Engineer: A site that mixes charged and greasy side chains poses a chemical problem: how does a binder bury the greasy ones without stripping water from charges that have no partner? Our target is a DUF4440 domain-containing protein from Ferrimonas.

The target sequence is: MFRFLMIGLLFAPWAHAMEVVDPNTEINPIYDLFVQAYQQLDAAPLSQRYGVKACMMGVSERDGFFEGPEQIRTAYQRWFDKIRAKEGSIDIRFRVVNRNVSDETVTDAGFYLIRYSPAESSQQAPSEFAGKFIMTFRQDDQGEWQIEVDSASRVKAELFHQATAKQGLYFAEPFEIMAAQDSHPEP

The starting 66-residue minibinder is: MIDLLSDKNKEKVAAFTDEQKEALQEVDDEFREDGLYDGGELTDEEVATLFQFSAQILFYRDFIFN

Modelled complex:
Amino acid sequence: MFRFLMIGLLFAPWAHAMEVVDPNTEINPIYDLFVQAYQQLDAAPLSQRYGVKACMMGVSERDGFFEGPEQIRTAYQRWFDKIRAKEGSIDIRFRVVNRNVSDETVTDAGFYLIRYSPAESSQQAPSEFAGKFIMTFRQDDQGEWQIEVDSASRVKAELFHQATAKQGLYFAEPFEIMAAQDSHPEP
Amino acid sequence: MIDLLSDKNKEKVAAFTDEQKEALQEVDDEFREDGLYDGGELTDEEVATLFQFSAQILFYRDFIFN
């Protein structure tokens, strides 16, 4: 009878220590889901990381807000399907410059760089363009980090390139320079 | 903004398709509205920004606006 009481008391203190999670190791992989979604032209895995009440700002002057994983998936997938139909490709890179951590929320600010590569048969050079973003993450009822707010606007690409790496924040390399073509588009 | 371009960059713009020229005109209008032109010849960095933004506008027209 007394042998079982001693074992039970030794385990209780350690259970509380396992509840601490490093937000950097949990948040940084979400940027890889963006990279994979762009590369694969498939929004489904990425859209599942948006919370049920997530709000994404549209990228054009014609767009309002997209709310929830389904509207966000549809917006991305419509875009990706058109790129695929023209036999093009699109890639994205991120540089997080600020991360504010609160109890159940994380807010990132950073830059992204996009490269669009037209179909090889078009003989058009790739183009690169950049934005700044604010992204807020919240833990759901299962403790998983989900995107709650996603907002971006256009910037000069030099802002991405000038961003400085900070310890523990997501920081990508730029795109490889295309040796066979000029950096500017030509007809 | 054409008057502010070097001869090399004027030649590049002259060779643009109608769609590329339309996108460039939209950026030109935006820069003019924002008061970004000072009347001098554009630097290489300013030209790169104009062409970058026009390529982005054309990308949005092709893939987002339809």
């Amino acid at each position: 009878m007394f042998r079982f009481l001693m074992i039970g008391l030794l385990f209780a203190p350690w259970a509380h220590a396992m509840e601490v999670v490093d937000p950097n190791t949990e948040i940084n992989p979400i940027y890889d889901l963006f990279v994979q979604a762009y590369q694969q032209l498939d929004a489904a895995p990425l859209s599942q990381r948006y919370g049920v009440k997530a709000c994404m700002m549209g990228v054009s002057e014609r767009d309002g807000f997209f709310e929830g994983p389904e509207q966000i998936r549809t917006a991305y997938q419509r875009w990706f399907d058109k790129i695929r139909a023209k036999e093009g490709s699109i890639d994205i890179r991120f540089r997080v410059v600020n991360r504010n951590v609160s109890d159940e929320t994380v807010t990132d600010a950073g830059f992204y760089l996009i490269r669009y590569s037209p179909a090889e048969s078009s003989q058009q050079a790739p183009s690169e363009f950049a934005g700044k973003f604010i992204m807020t993450f919240r833990q759901d009822d299962q403790g998983e980090w989900q995107i709650e707010v996603d907002s971006a606007s256009r910037v000069k690409a030099e802002l991405f390139h000038q961003a400085t790496a900070k310890q523990g924040l997501y920081f990508a390399e730029p795109f490889e320079i295309m040796a066979a073509q000029d950096s500017h588009p030509e007809p | 903004m054409i008057d502010l371009l070097s001869d090399k960059n004027k030649e590049k713009v002259a060779a643009f398709t109608d769609e590329q020229k339309e996108a460039l005109q939209e950026v030109d209008d935006e820069f003019r509205e924002d008061g970004l032109y000072d009347g001098g010849e554009l630097t290489d960095e300013e030209v790169a920004t104009l062409f970058q933004f026009s390529a982005q506008i054309l990308f949005y027209r092709d893939f987002i606006f339809n």

Analyst: Every structure and binding verdict here is computed, not measured. Each variant edits the binder and is compared with the parent, the best design so far.

Engineer: Do Ala55→Phe, Asp62→Arg and Ile64→Ala leave the target bound more firmly than the starting design does?

Analyst: No, less firmly, by prediction. All lie in the binder's third helix, but neither design settles into a reliable pose, so contacts cannot explain the decline.

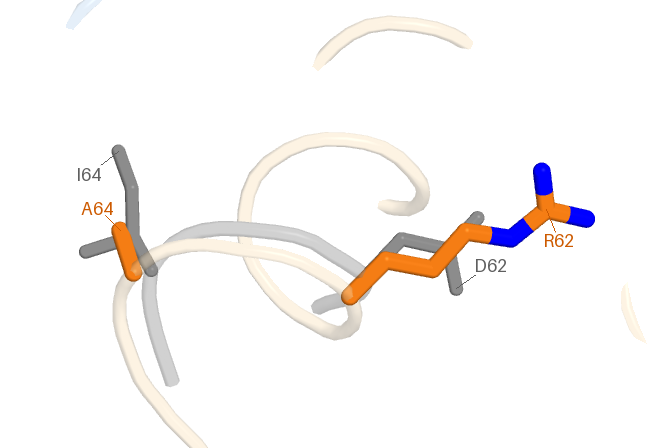
Ile64→Ala and Asp62→Arg, with the old binder overlaid on the new pose; close-ups show old side chains gray, new ones orange and target residues blue, though none is near enough here. Here and below, any dashes link polar atoms that lie close in one sampled model; a bond that most other predictions lack is treated as absent in the text.

Engineer: True or false: with Asn66→Asp, the binder no longer binds as well as the parent.

Analyst: False; it is predicted to bind better and becomes the parent. A credible pose emerges, with the terminal Asp66 grazing the target's Arg62, Arg78 and Lys82. Extra negative charge plausibly suits that positive cluster.

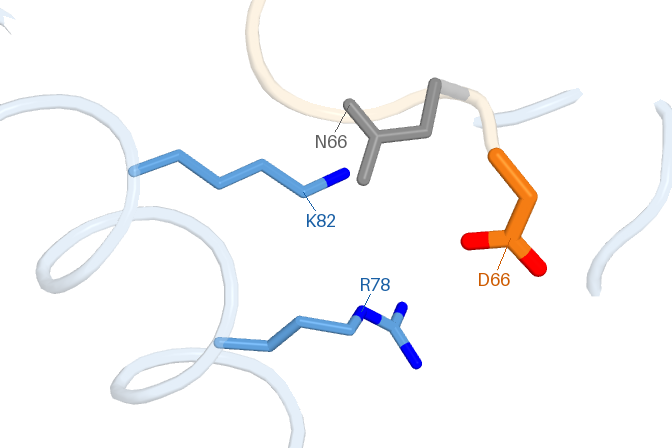
Asn66→Asp beside the target's Arg78 and Lys82.

Engineer: Does the variant with Phe51→Gln and Phe53→Ile outperform the parent?

Analyst: No, it underperforms in the prediction. Phe51 rests on the target's Pro185, and Phe53 on its Arg154, Val155 and Lys156. Without these rings the pose is uncertain. Lost packing is a likely cause, though neither edit is isolated.

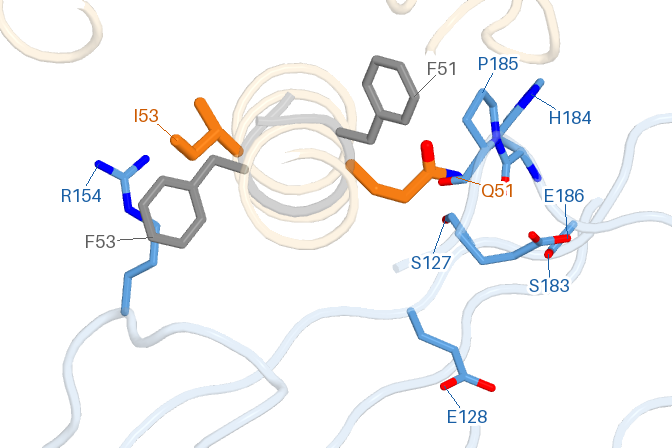
Phe53→Ile and Phe51→Gln overlaid on the parent's pose, near the target's Arg154 and Pro185.

Engineer: Judge the variant with Gln52→Thr and Phe63→Met: does binding drop?

Analyst: Yes, predicted binding drops sharply, and no dependable pose remains. The parent's Gln52 hydrogen-bonds to the backbone of the target's Ala157, while Phe63 nestles against its Lys82, Ile83, Lys86 and Tyr116. Threonine has less reach and methionine lacks a flat face; either could matter.

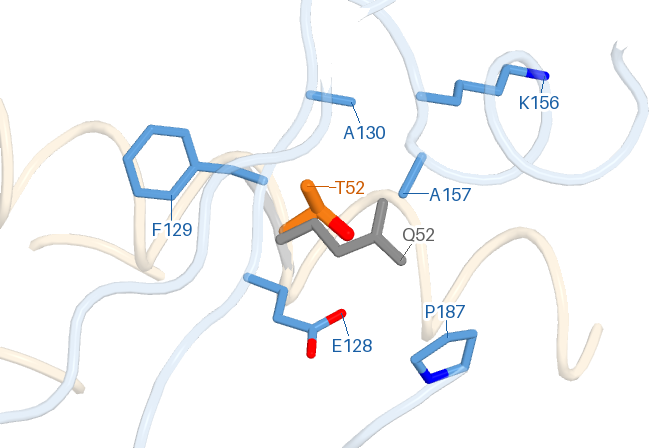
Gln52→Thr overlaid on the parent's pose, near the target's Phe129, Ala130 and Ala157.

Engineer: Is the target held more firmly with Ala55→Asn and Phe65→Tyr?

Analyst: Yes, more firmly in the model, and both edits carry forward. Ala55 only brushes the target's Ser127, whereas Asn55 packs there and hydrogen-bonds to its Glu128 backbone. Tyr65 keeps phenylalanine's contacts with the target's Ser60 and Lys82, and adds packing on its Glu61 and Arg62 and a hydrogen bond to Glu61. The binder's Asp66 also gains a salt bridge to Lys82. Both new polar groups appear to find partners, so the credit cannot be divided.

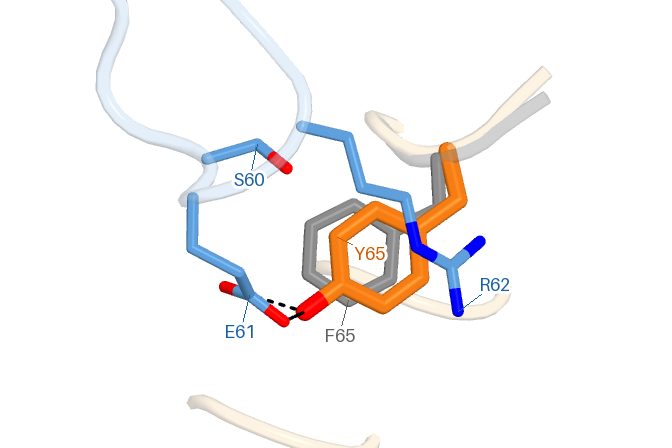
Phe65→Tyr beside the target's Ser60, Glu61 and Arg62.

Engineer: True or false: Thr49→Asp weakens binding.

Analyst: False; predicted binding is about the same, so the parent stays. Asp49 keeps threonine's packing on the target's Lys156 and adds a salt bridge, while the binder's Gln52 gains contacts nearby. Perhaps the ion pair only repays the cost of shedding water.

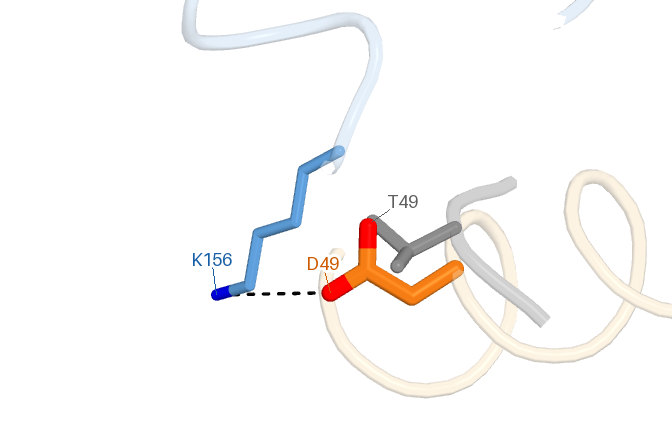
Thr49→Asp beside the target's Lys156.

Engineer: Does combining Glu30→Gln, Gln52→Asn and Asn55→His beat the parent?

Analyst: No, it is predicted to fall far short, with no trustworthy pose. Glu30, in the binder's second helix, gives up the charge that pairs with the target's Arg154. The other edits alter side chains that hydrogen-bond to the target's backbone at Ala157 and Glu128. Any of these could be responsible.

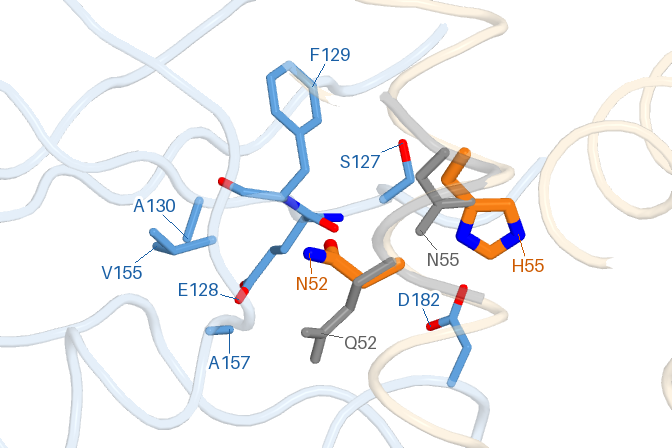
Gln52→Asn and Asn55→His overlaid on the parent's pose, near the target's Ser127, Glu128 and Ala157.

Engineer: Judge Tyr60→Ile: does binding fall?

Analyst: No, it climbs in the prediction, giving a new parent. Tyr60 packs against the target's Val59, whereas Ile60 only skims its Val59 and Ser60, and the binder's Asp66 loses its salt bridge. These contacts do not explain the gain.

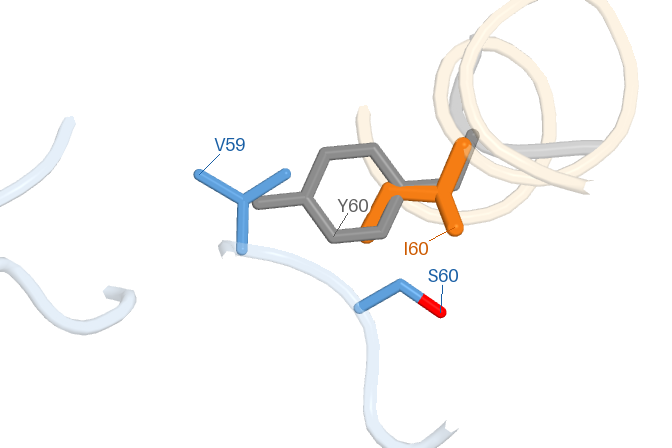
Tyr60→Ile beside the target's Val59 and Ser60.

Engineer: Do Phe53→Trp and Phe63→Met tighten the hold on the target?

Analyst: No, the modelled hold is far weaker and the pose unresolved. Tryptophan may crowd the target's Arg154 to Lys156 stretch, where Phe53 lies, or methionine may fit poorly between its Ile83 and Tyr116.

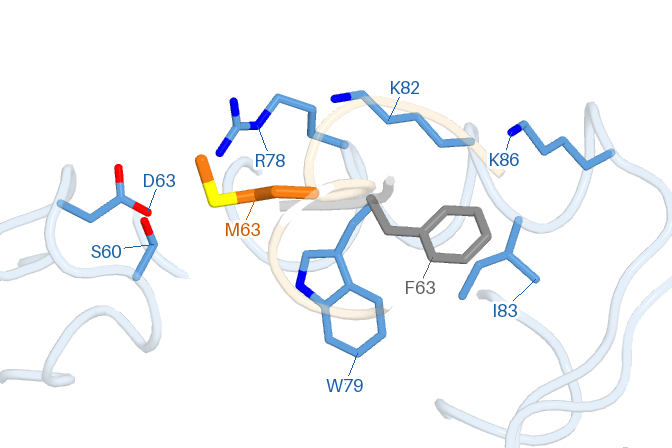
Phe63→Met overlaid on the parent's pose, near the target's Trp79, Lys82, Ile83 and Lys86.

Engineer: True or false: with Glu30→His and Phe63→Met, the binder falls behind the parent.

Analyst: True, it is predicted to bind far less well, again without a settled pose. Histidine cannot supply Glu30's negative charge to the target's Arg154. Every variant with Met63 fares badly, which casts suspicion on losing that ring, but another edit always accompanies it.

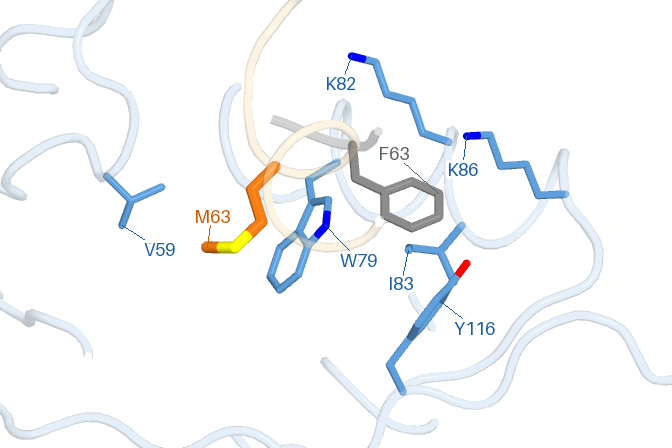
Phe63→Met among the target's Trp79, Lys82, Ile83, Lys86 and Tyr116.

Engineer: Does the variant with Phe63→Trp and Tyr65→Pro outperform the parent?

Analyst: No, it underperforms heavily in the model, and its placement is uncertain. Tryptophan may be too large for Phe63's niche. Proline constrains the binder's tail and removes the ring and hydroxyl that Tyr65 offers the target's Ser60 to Arg62 loop.

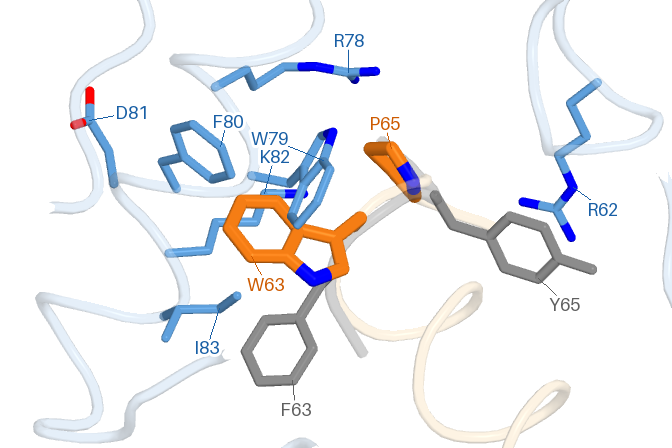
Phe63→Trp and Tyr65→Pro overlaid on the parent's pose, near the target's Arg62, Trp79 and Lys82.

Engineer: Judge Gln52→Asn with Asp62→Glu: does binding drop?

Analyst: No, predicted binding climbs, and this becomes the parent. Asn52 keeps the hydrogen bond to the target's Ala157 backbone and adds one to its Glu128 backbone. Asp62 scarcely reaches the target's Lys82, but the longer Glu62 forms a salt bridge with its Lys86. Asn52 is evidently tolerable, despite appearing in an earlier losing variant.

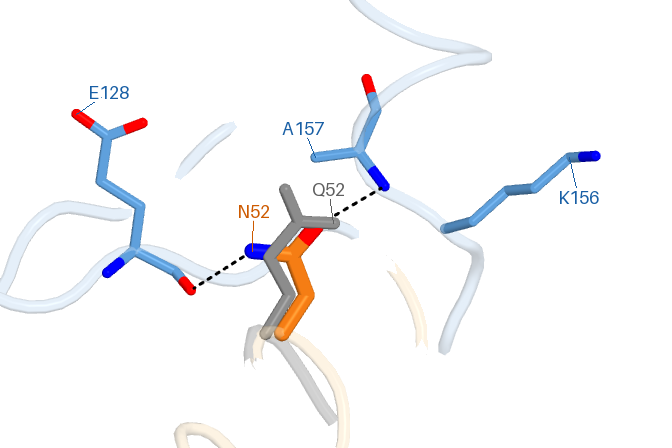
Gln52→Asn beside the target's Glu128, Lys156 and Ala157.

Engineer: Is the target bound more firmly after Gln56→Ala and Glu62→Asp?

Analyst: No, far less firmly, by prediction. Ala56 still touches the target's Phe129 and Arg154, as glutamine does. Asp62 gives up the bridge to the target's Lys86 and merely brushes its Lys82, presumably being too short.

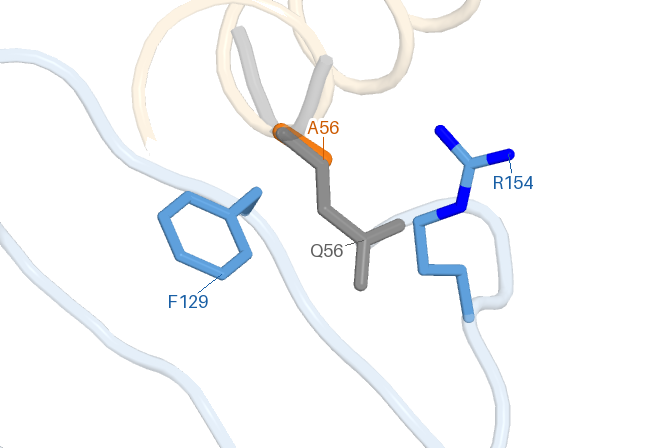
Gln56→Ala beside the target's Phe129 and Arg154.

Engineer: True or false: Gln56→Ala alone weakens binding.

Analyst: True, predicted binding is weaker. Ala56 keeps the same neighbours, but the binder's Glu30 loses the target's Arg154, and Asn52 loses its bond to the Glu128 backbone. Glutamine may support that network in this parent. The decline is milder than with Glu62→Asp included, suggesting that the longer acid helps.

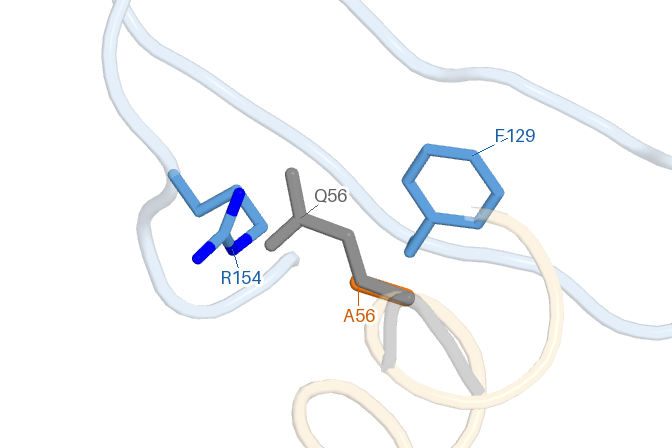
Gln56→Ala on its own, with the target's Phe129 and Arg154.

Engineer: Does the variant with Thr49→Asp, Gln56→Ala and Ile57→Lys outperform the parent?

Analyst: Yes, it is predicted to, and all its edits carry forward. Asp49 pairs with the target's Lys156, Ala56 touches only its Phe129, and Lys57 has no stable contact where isoleucine grazes its Arg154. The binder's Asn52 trades the Glu128 bond for bonds to the target's Ala130 and Val155 backbone, and packs on Phe129. The binder's Glu30 loses its salt bridge, and Glu45 its packing on the target's Glu158.

Separately, Thr49→Asp is neutral in an earlier parent and Gln56→Ala is harmful. The gain may come from Lys57, never tried alone, or from the combination reseating Asn52.

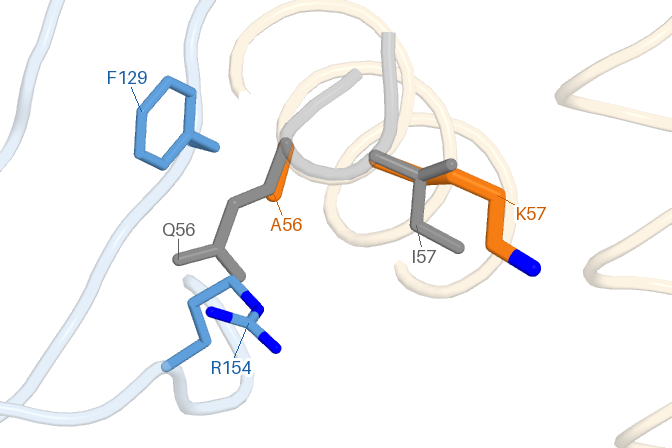
Gln56→Ala and Ile57→Lys near the target's Phe129 and Arg154.

Engineer: Judge Asn52→Asp: does binding fall?

Analyst: Yes, steeply in the prediction. Asp52 contacts only the target's Ala157, losing the Phe129 packing and the bonds to Ala130 and Val155. Asparagine's amide both donates and accepts hydrogen bonds, whereas aspartate's carboxylate only accepts and is costly to bury, which probably explains the loss.

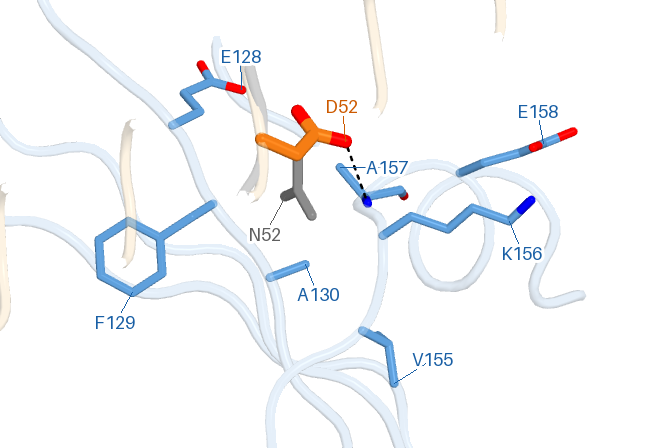
Asn52→Asp among the target's Phe129, Ala130, Val155 and Ala157.

Engineer: Which design is best overall, and what does this target want?

Analyst: The parent that gains Asp49, Ala56 and Lys57 is best, with a confidently modelled interface and far better predicted binding than the start.

Its sequence is: MIDLLSDKNKEKVAAFTDEQKEALQEVDDEFREDGLYDGGELTDEEVADLFNFSNAKLFIREFIYD

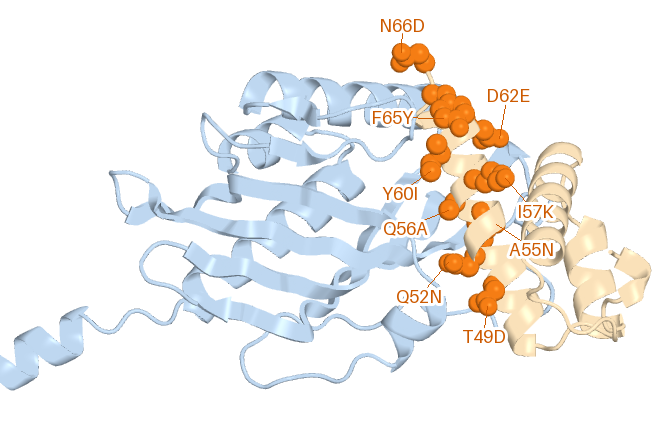
The final complex, with the target pale blue, the binder pale orange and side chains that differ from the start as orange spheres.

Analyst: The predictions favor a third helix and tail that combine hydrophobic packing with bonds to the target's backbone. The binder's Phe59, never edited, and Phe63 cover the patch around the target's Ile83 and Tyr116, with Ile64 on the neighbouring Trp79. The binder's Phe53 and Ile60 flank the target's Arg154, Ala56 rests on its Phe129, and Tyr65 meets its Ser60 to Arg62 loop.

Binder positions 52 and 55 suit neutral amides that hydrogen-bond to the target's backbone. Acids at 45 and 49 pair with the target's Lys156, though Glu45 also lies near its like-charged Glu158. Glu62 and Asp66 are favored along the way, although their salt bridges are not evident in the final model.

The predictions argue most clearly against aspartate at binder position 52, and also against shortening Glu62 or introducing Ala56 without its companion edits. Replacing Phe53 or Phe63, or putting proline at 65, looks risky too, though that evidence comes only from combined edits.